Side-chain requirements of a minibinder against a PurM-like domain

The target is a PurM-like N-terminal domain-containing protein from the Terrabacteria group, of which the sequence used here may be a single domain. Its binding site runs from a loop rich in proline and glycine, across a helical face, to a largely nonpolar patch of strands and loops.

Target sequence: MDTISLVHGEGGKHTQQLIKELFYKEFSNDNLLKDKDAAVLSLETQSIAFTTDSFVVNPLFFPGGDIGRLCISGTVNDLVTSFSIPKYISLSLIIEEGFSFKALKEIVASIKKTSEEAGVTIVTGDTKVVEKDKVDGVFITSGIGIIAIVEGYY

Starting binder sequence: DDDDSEDKKKRLIEIAFELVEILKEIKKEIKKMMKENFGFDFDDFDGDDGGDKVKFDDDDKKEYNEELQEYMKVQLIMQKLLKLLAKQ

Modelled complex:
Amino acid sequence: MDTISLVHGEGGKHTQQLIKELFYKEFSNDNLLKDKDAAVLSLETQSIAFTTDSFVVNPLFFPGGDIGRLCISGTVNDLVTSFSIPKYISLSLIIEEGFSFKALKEIVASIKKTSEEAGVTIVTGDTKVVEKDKVDGVFITSGIGIIAIVEGYY
Amino acid sequence: DDDDSEDKKKRLIEIAFELVEILKEIKKEIKKMMKENFGFDFDDFDGDDGGDKVKFDDDDKKEYNEELQEYMKVQLIMQKLLKLLAKQ
């Protein structure tokens, strides 16, 4: 498969399943493998930082990085600048028909590498393929970090 | 003894605030470079794309590479600092 497509009137369900299996393969962890509607996380603290970001996927690749690396490092940045230690990320993709599957695999590999560098785990996510020209493509992240500095220091 | 530990903790917290300001400046520079070269704002749902194709010359490639590397590097330094503070 050279590009992301909607398979014959099924709204891209076959292609969405292939992308979901790519995520399971690359991000392998107990939460994703359980394939539950929500990741269940045991936290050792009463306070967390929780953030969300969105990223437009154009261009996919640029000097020094790609949108996959950028979406992870951008989320990590929001967590560390909130004085938290990044731990968990939710990753949701809304991409249009015609998106290169080769590019998607490279971006997912970059997400994995960047997540390992930052010490975060992709614990849940979603994929949706929409008709061409509805959206350019959006990466949506949510991040959870463990508060390292008690409120009142800033 | 406990006083020395509290003074060290305060200094580490001050460094953490300085690192936040550095990260804010790096983020601003990355956003400026992205917007100037191809109209991309990676923090915005707006999705307004003003550029079609962008060619990166050698100076642009070097600048992007250096800023993006520094972005992740400072984030990792901040993480190490925060982990130290969490241990008290």
């Amino acid at each position: 498969m050279d590009t992301i497509s909607l398979v014959h009137g099924e709204g891209g369900k076959h292609t969405q399943q292939l992308i979901k299996e790519l995520f399971y393969k690359e991000f392998s962890n107990d939460n994703l493998l359980k394939d539950k509607d929500a990741a269940v996380l045991s936290l050792e603290t009463q306070s967390i930082a929780f953030t969300t970001d969105s990223f437009v996927v154009n261009p996919l690749f640029f000097p020094g990085g790609d949108i996959g690396r950028l979406c992870i490092s951008g989320t990590v940045n929001d967590l560390v600048t909130s004085f938290s230690i990044p731990k968990y990320i939710s990753l949701s993709l809304i991409i249009e028909e015609g998106f290169s599957f080769k590019a998607l695999k490279e971006i997912v590999a970059s997400i994995k590498k960047t997540s390992e560098e930052a010490g975060v785990t992709i614990v849940t996510g979603d994929t949706k393929v929409v008709e061409k020209d509805k959206v350019d493509g959006v990466f949506i992240t949510s991040g959870i970090g463990i508060i390292a500095i008690v409120e009142g220091y800033y | 003894d406990d006083d020395d530990s509290e003074d060290k903790k305060k200094r580490l917290i001050e460094i953490a605030f300085e690192l936040v300001e550095i990260l804010k400046e790096i983020k601003k520079e990355i956003k400026k470079m992205m917007k100037e070269n191809f109209g991309f704002d990676f923090d915005d749902f707006d999705g307004d794309d003003g550029g079609d194709k962008v060619k990166f010359d050698d100076d642009d490639k070097k600048e992007y590479n250096e800023e993006l590397q520094e972005y992740m590097k400072v984030q990792l330094i901040m993480q190490k600092l925060l982990k130290l503070l969490a241990k008290q």

The 88-residue binder meets this site with two helices joined by a long loop. All structures and binding outcomes described here are computed predictions, and none has been measured. Each mutant is made from, and compared with, the best design so far, called the current lead.

When Lys83Asp/Leu85Phe is introduced near the end of the second helix, the predicted complex is far weaker. In the starting binder, Lys83 lies against target Ile85 and Leu85 against target Ile149. The mutant cannot be placed reliably on the target, so the effects of the charge reversal and the bulkier ring cannot be separated. The starting design is retained.

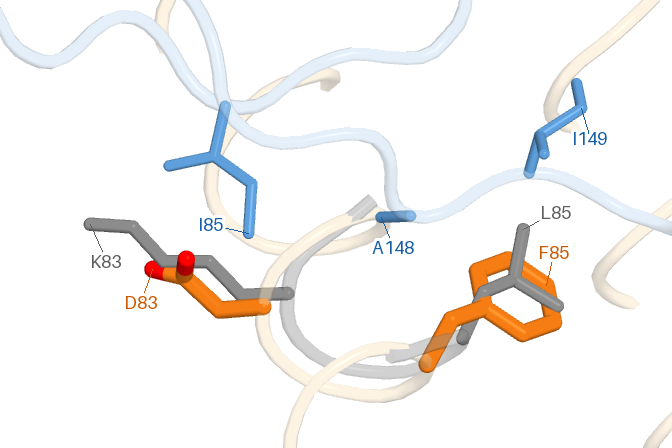
Lys83Asp/Leu85Phe beside target Ile85, Ala148 and Ile149, with old side chains in gray, new ones in orange and target residues in blue. Each close-up shows one of several predicted models, with close polar atoms joined by dashes; the discussion ignores those that don't recur across predictions.

Applied to the second helix, Gln79Ile is predicted to benefit binding. The glutamine touches target Pro86 and hydrogen-bonds to the backbone of target Ala118; isoleucine gives up that bond and nestles among target Val80, Pro86 and Ala118. A branched hydrocarbon probably suits these nonpolar surroundings better than an amide. Although binder Phe17 loses contact with target Tyr153, this mutant becomes the current lead.

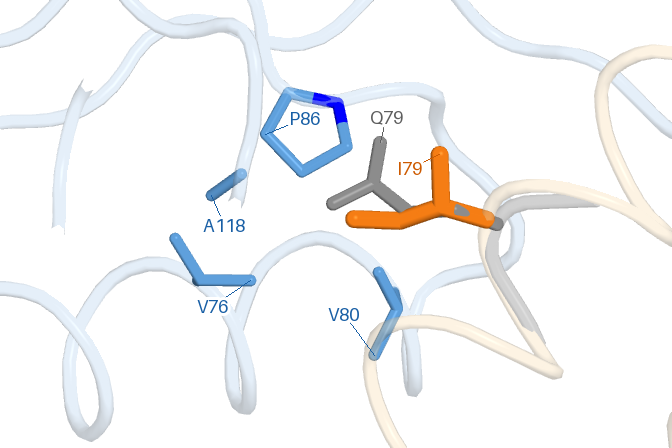
Gln79Ile among target Val76, Val80, Pro86 and Ala118.

In a word, the prediction for Phe40Val/Asp41Gly is neutral. In the binder's loop, Phe40 only grazes target Asn58, and neither Asp41 nor either new residue holds a lasting contact. There seems to be little to lose here, and the current lead stands.

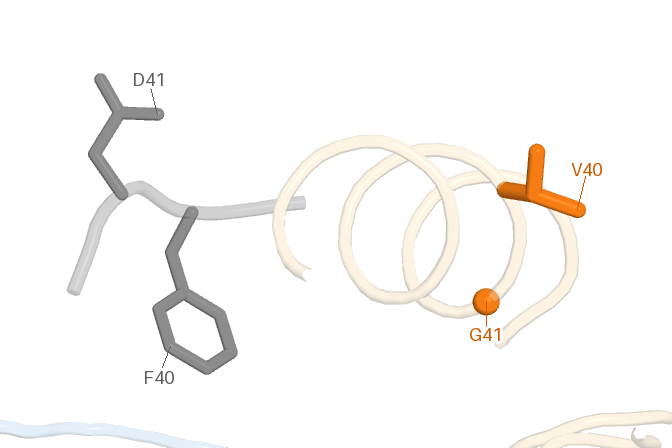
Phe40Val/Asp41Gly, with the old binder superposed on the new pose and no target residue close enough to draw.

For binding to the target, Asp49Pro/Leu82Asn is computed to be unfavorable. Loop position 49 has no stable contact in either form, whereas Leu82, on the second helix, sits among target Val80, Phe83, Ser84, Ala148 and Ile149. Asparagine hydrogen-bonds to the target backbone at Val80 and Ser84 but no longer reaches Ile149. Lost nonpolar packing is the likelier cause, though the proline may contribute, and the pair is dropped.

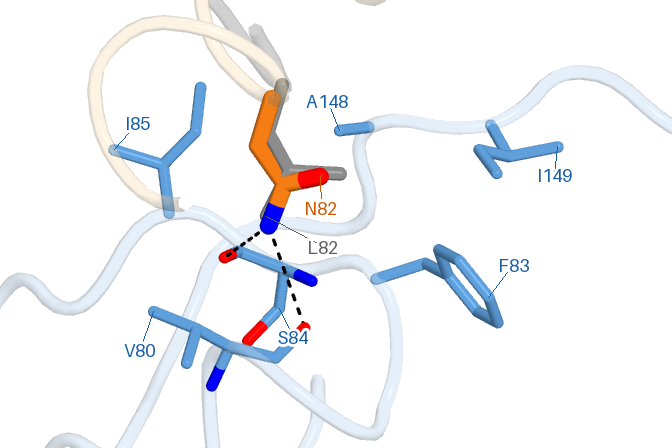
Leu82Asn among target Val80, Phe83, Ser84, Ala148 and Ile149.

With Gly47Tyr, the predicted affinity stays about where it was. Neither residue engages the target steadily from this loop position, so the added ring apparently finds no partner, and it is not kept.

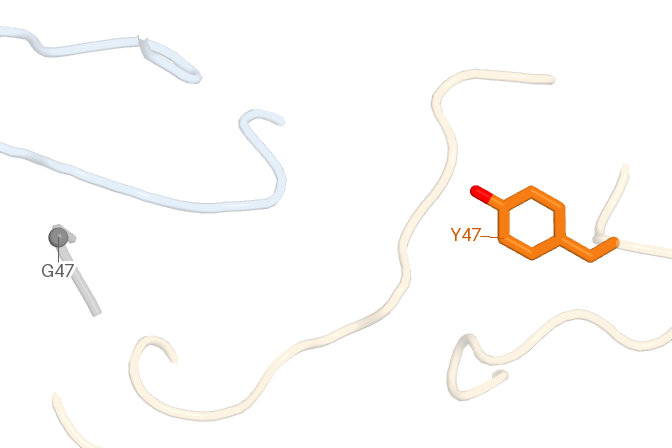
Gly47Tyr, with the old binder overlaid on the new pose and no target residue within drawing range.

When Gly39His is introduced at the start of the loop, the modelled complex is about as tight as before. Histidine brushes target Asn58, where glycine has no persistent contact, but so marginal a touch seems to add little. The current lead is unchanged.

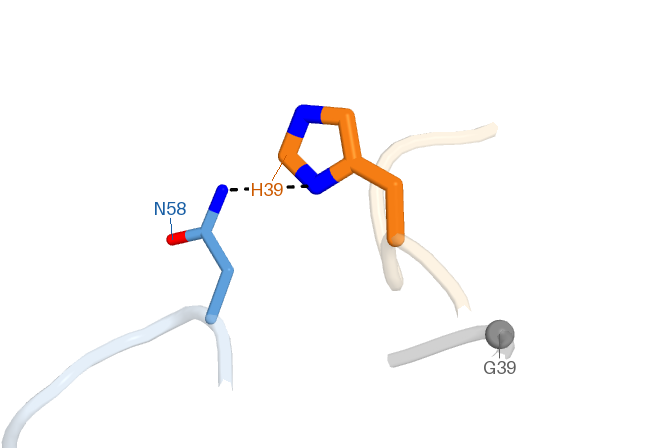
Gly39His beside target Asn58.

Applied to the current lead, Tyr64Leu/Ala86Gln is predicted to improve binding. Both positions lie on the second helix. Leucine preserves the tyrosine's contact with target Pro63, while position 86 exchanges target Ala148 for Ile85. Elsewhere, binder Gln69 gains a hydrogen bond to the backbone of target Gly64, and binder Leu82 now also reaches target Ile85. The helix may be seated better, though neither replacement can be credited alone. Both join Ile79 in the current lead.

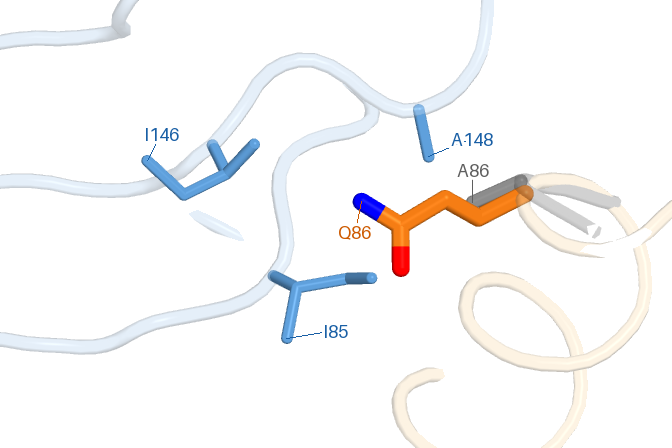
Ala86Gln near target Ile85, Ile146 and Ala148.

The expected effect of Asn65Asp is best summed up as neutral. On the second helix, asparagine rests against target Gly64, and the similarly shaped aspartate also meets target Pro63. Binder Phe40 gains contact with target Asn58 while binder Gln69 loses its hydrogen bond, changes that may offset each other. Asparagine is retained.

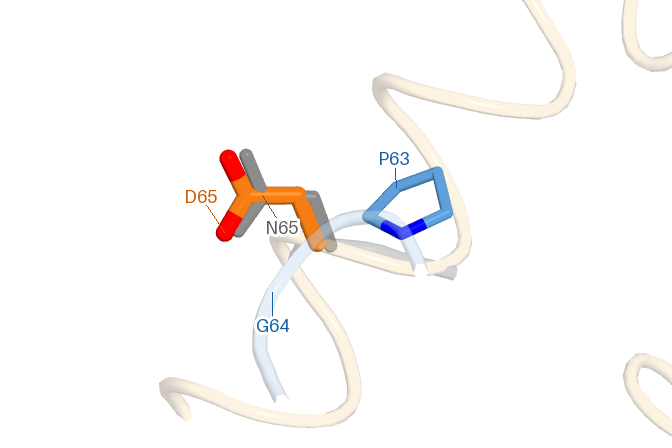
Asn65Asp beside target Pro63 and Gly64.

Against this target, Leu64Glu/Leu85Phe is modelled as unfavorable. Glutamate scarcely reaches target Pro63, and binder Leu68 and Gln69 both lose target Gly64. Phe85 keeps the leucine's contact with target Ile149 and adds Ala148. The losses cluster near the glutamate, suggesting that a carboxylate is a poor partner for the proline ring, although its effect is not isolated. Neither replacement is kept.

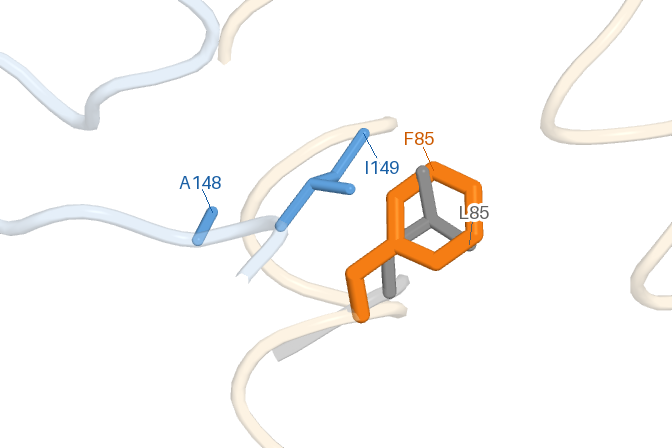
Leu85Phe beside target Ala148 and Ile149.

With Met78Gln, the computed affinity is essentially unchanged. Methionine, on the second helix, lies against target Val80 and Phe83. Glutamine loses Phe83 but stays against Val80 and hydrogen-bonds to its backbone, plausibly an even trade. The current lead keeps methionine.

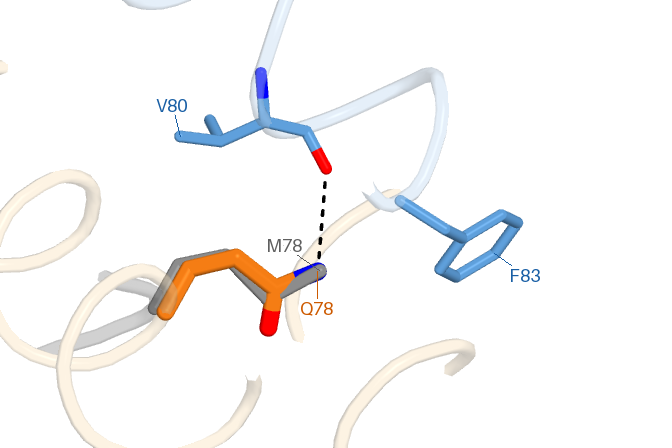
Met78Gln beside target Val80 and Phe83.

When Asp41Gly/Leu68Met is introduced, the predicted strength of the complex is little different. Loop position 41, previously free of steady contact, just skims target Val56. On the second helix, methionine covers target Phe62 and Gly64 as leucine does, consistent with a conservative nonpolar exchange. Binder Met72 gains target Arg69 and binder Gln69 loses its hydrogen bond. The pair is not adopted.

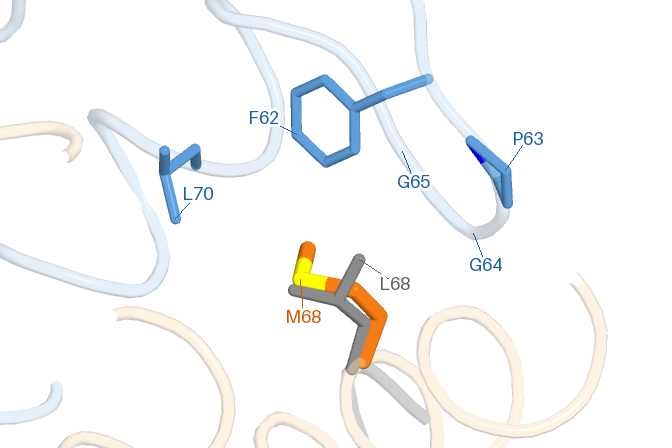
Leu68Met near target Phe62, Pro63, Gly64 and Leu70.

Applied to this binder, Phe38Leu/Leu82Ile is predicted to be detrimental to binding. Phe38, on the first helix, spans target Pro59, Phe62 and Pro63, whereas leucine meets only Asn58. Isoleucine, which branches closer to the backbone, loses the reach of Leu82 to target Ala148 and Ile149. Binder Ile79 and Gln86 also part from target Ala118 and Ile85, respectively. Either replacement could be responsible, and both are discarded.

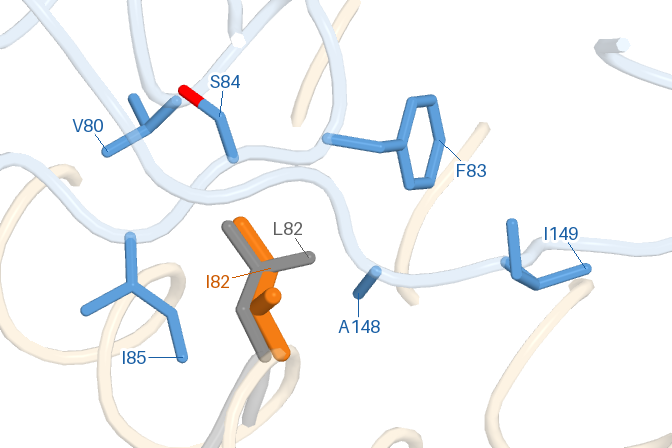
Leu82Ile among target Val80, Phe83, Ile85, Ala148 and Ile149.

For Ile26Leu/Asn65Asp, the one-word prediction is neutral. Position 26, on the first helix, holds no target contact with either isomer. Asp65 again adds target Pro63 while binder Gln69 loses its hydrogen bond, which suggests that this bond is dispensable. The current lead remains.

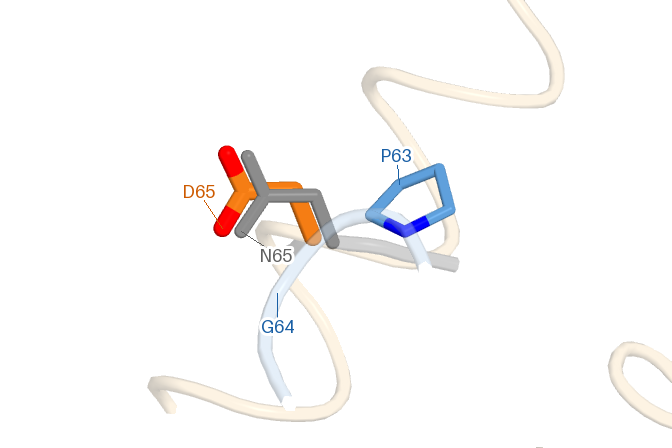
Asn65Asp next to target Pro63 and Gly64.

On binding to the target, Met34Phe has no appreciable predicted effect. Both side chains reach from the first helix to target Phe62, and binder Phe17 regains target Tyr153. Either nonpolar group appears adequate, and methionine stays.

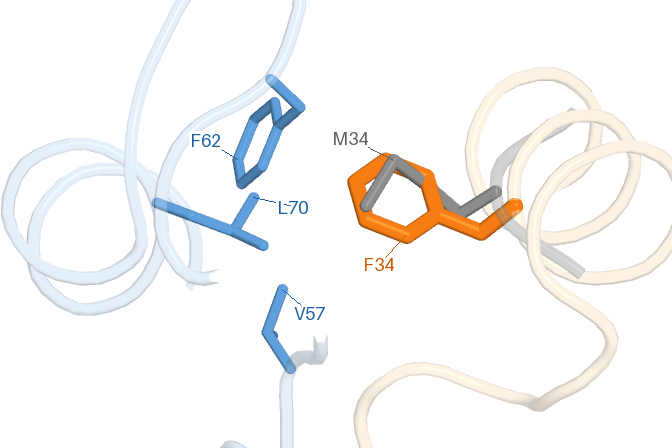
Met34Phe near target Val57, Phe62 and Leu70.

With Phe17Leu/Leu23Tyr, both on the first helix, the predicted affinity falls sharply. Leu17 keeps target Phe83 but loses the ring's contact with target Tyr154. Where Leu23 touches only target Thr81, tyrosine extends to Val80 and hydrogen-bonds to Asn77. Binder Met72 moves from target Thr114, Glu117 and Ala118 to Arg69 and Ser73, and binder Leu76 meets target Glu117. The bulky tyrosine may displace the second helix, though the smaller residue at 17 could also matter. The pair is rejected.

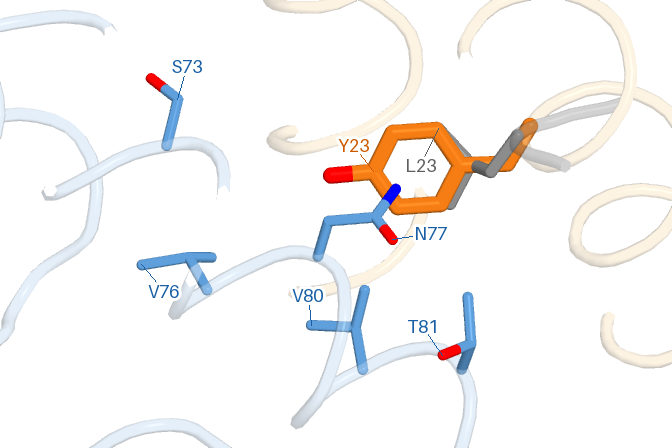
Leu23Tyr near target Ser73, Asn77, Val80 and Thr81.

When Leu68Met/Leu82Glu is introduced, the complex is predicted to be far weaker. No dependable binding arrangement emerges, so new contacts cannot be described. Because Leu68Met is tolerated in an earlier mutant, suspicion falls on the glutamate, which would put a charge into the nonpolar target pocket that binder Leu82 fills. The mutant is set aside.

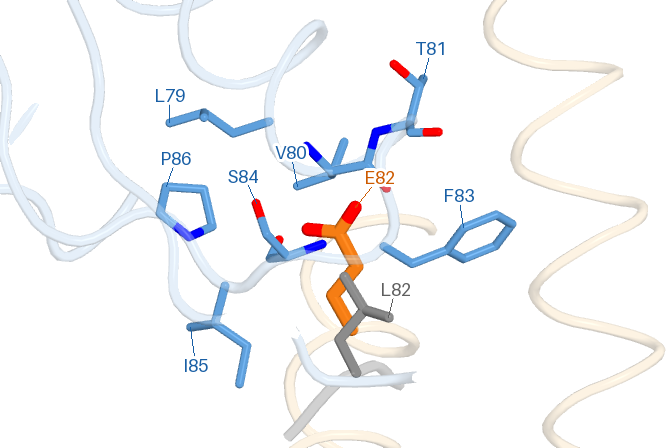
Leu82Glu, with the mutant superposed on the earlier design's pose, near target Val80, Phe83, Ser84 and Ile85.

Applied together, Phe42His/Leu64Glu is expected to impair binding. The loop residue Phe42 lies on target Pro59 and Leu64 on target Pro63, and neither polar successor maintains a contact. Binder Met72 trades target Thr114 and Glu117 for Ser73, binder Gln69 loses its hydrogen bond, and binder Gln75 gains one to target Asn77. Uncovering the prolines is a plausible cause, and the current lead is kept.

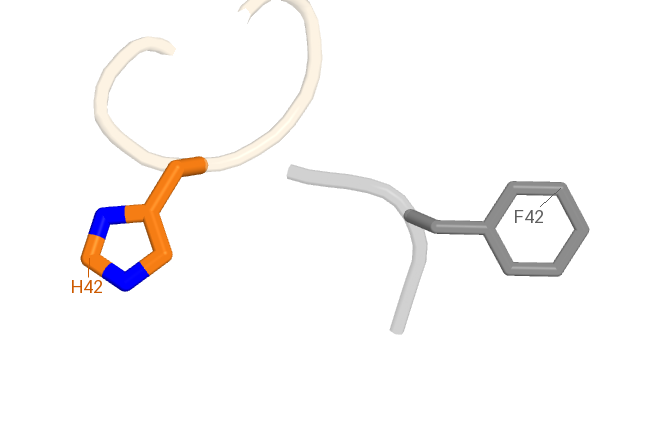
Phe42His, with the old binder aligned to the new pose and no target residue near enough to show.

Put in a word, Leu23Met/Tyr71Arg is predicted to be worse. Methionine keeps the leucine's contact with target Thr81 and adds Val80. Tyr71, on the second helix, lies across target Ser73 and Asn77 and hydrogen-bonds to the latter, while arginine retains only Ser73. Binder Met72 also loses target Ala118. Loss of the tyrosine is the more evident explanation, though it is not tested alone, and neither replacement is carried forward.

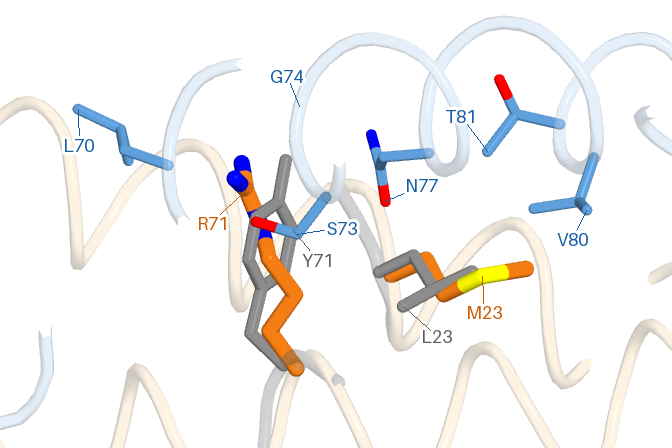
Leu23Met/Tyr71Arg near target Ser73, Asn77, Val80 and Thr81.

The best design overall carries Tyr64Leu/Gln79Ile/Ala86Gln. It is predicted to bind better than the starting design, and its interface is modelled with confidence.

Final binder sequence: DDDDSEDKKKRLIEIAFELVEILKEIKKEIKKMMKENFGFDFDDFDGDDGGDKVKFDDDDKKELNEELQEYMKVQLIMIKLLKLLQKQ

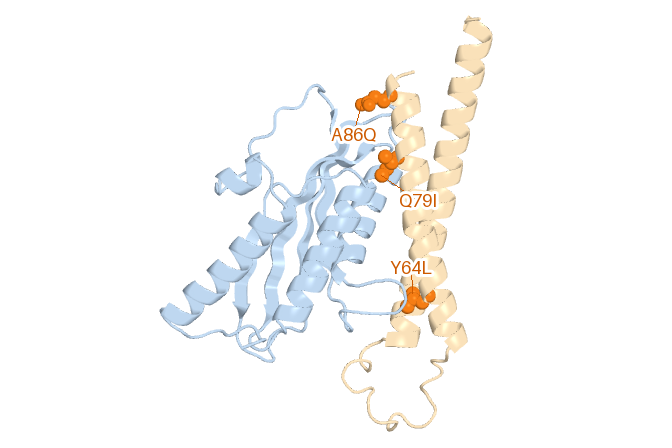
The whole final complex, with the target in pale blue, the binder in pale orange and side chains that differ from the start as orange spheres.

The predictions favor a binder whose second helix brings aliphatic side chains to the target's nonpolar patch. Isoleucine at binder position 79, against target Val80, Pro86 and Ala118, is the only gain traced to a single replacement. Leucine appears preferred at 82, since mutants bearing asparagine, isoleucine or glutamate there all fare worse, albeit each with a second replacement. Over the target's Pro59, Phe62 and Pro63, the models favor nonpolar cover from binder Phe38, Phe42 and Leu64, the last adopted together with Gln86. Between these regions, they favor keeping binder Tyr71 on target Asn77, Leu23 on target Thr81 and Phe17 on target Phe83.

Binder positions 34 and 68 accept the other nonpolar residues tried, 65 accepts aspartate and 78 glutamine, while the loop replacements at 39, 40, 41 and 47 offer no predicted gain. On the evidence of paired replacements, the changes to avoid are acidic residues at 64 and 82, and the combinations Lys83Asp/Leu85Phe and Phe17Leu/Leu23Tyr. A new hydrogen bond does not by itself signal stronger predicted binding to this target, particularly when nonpolar packing is lost along with it.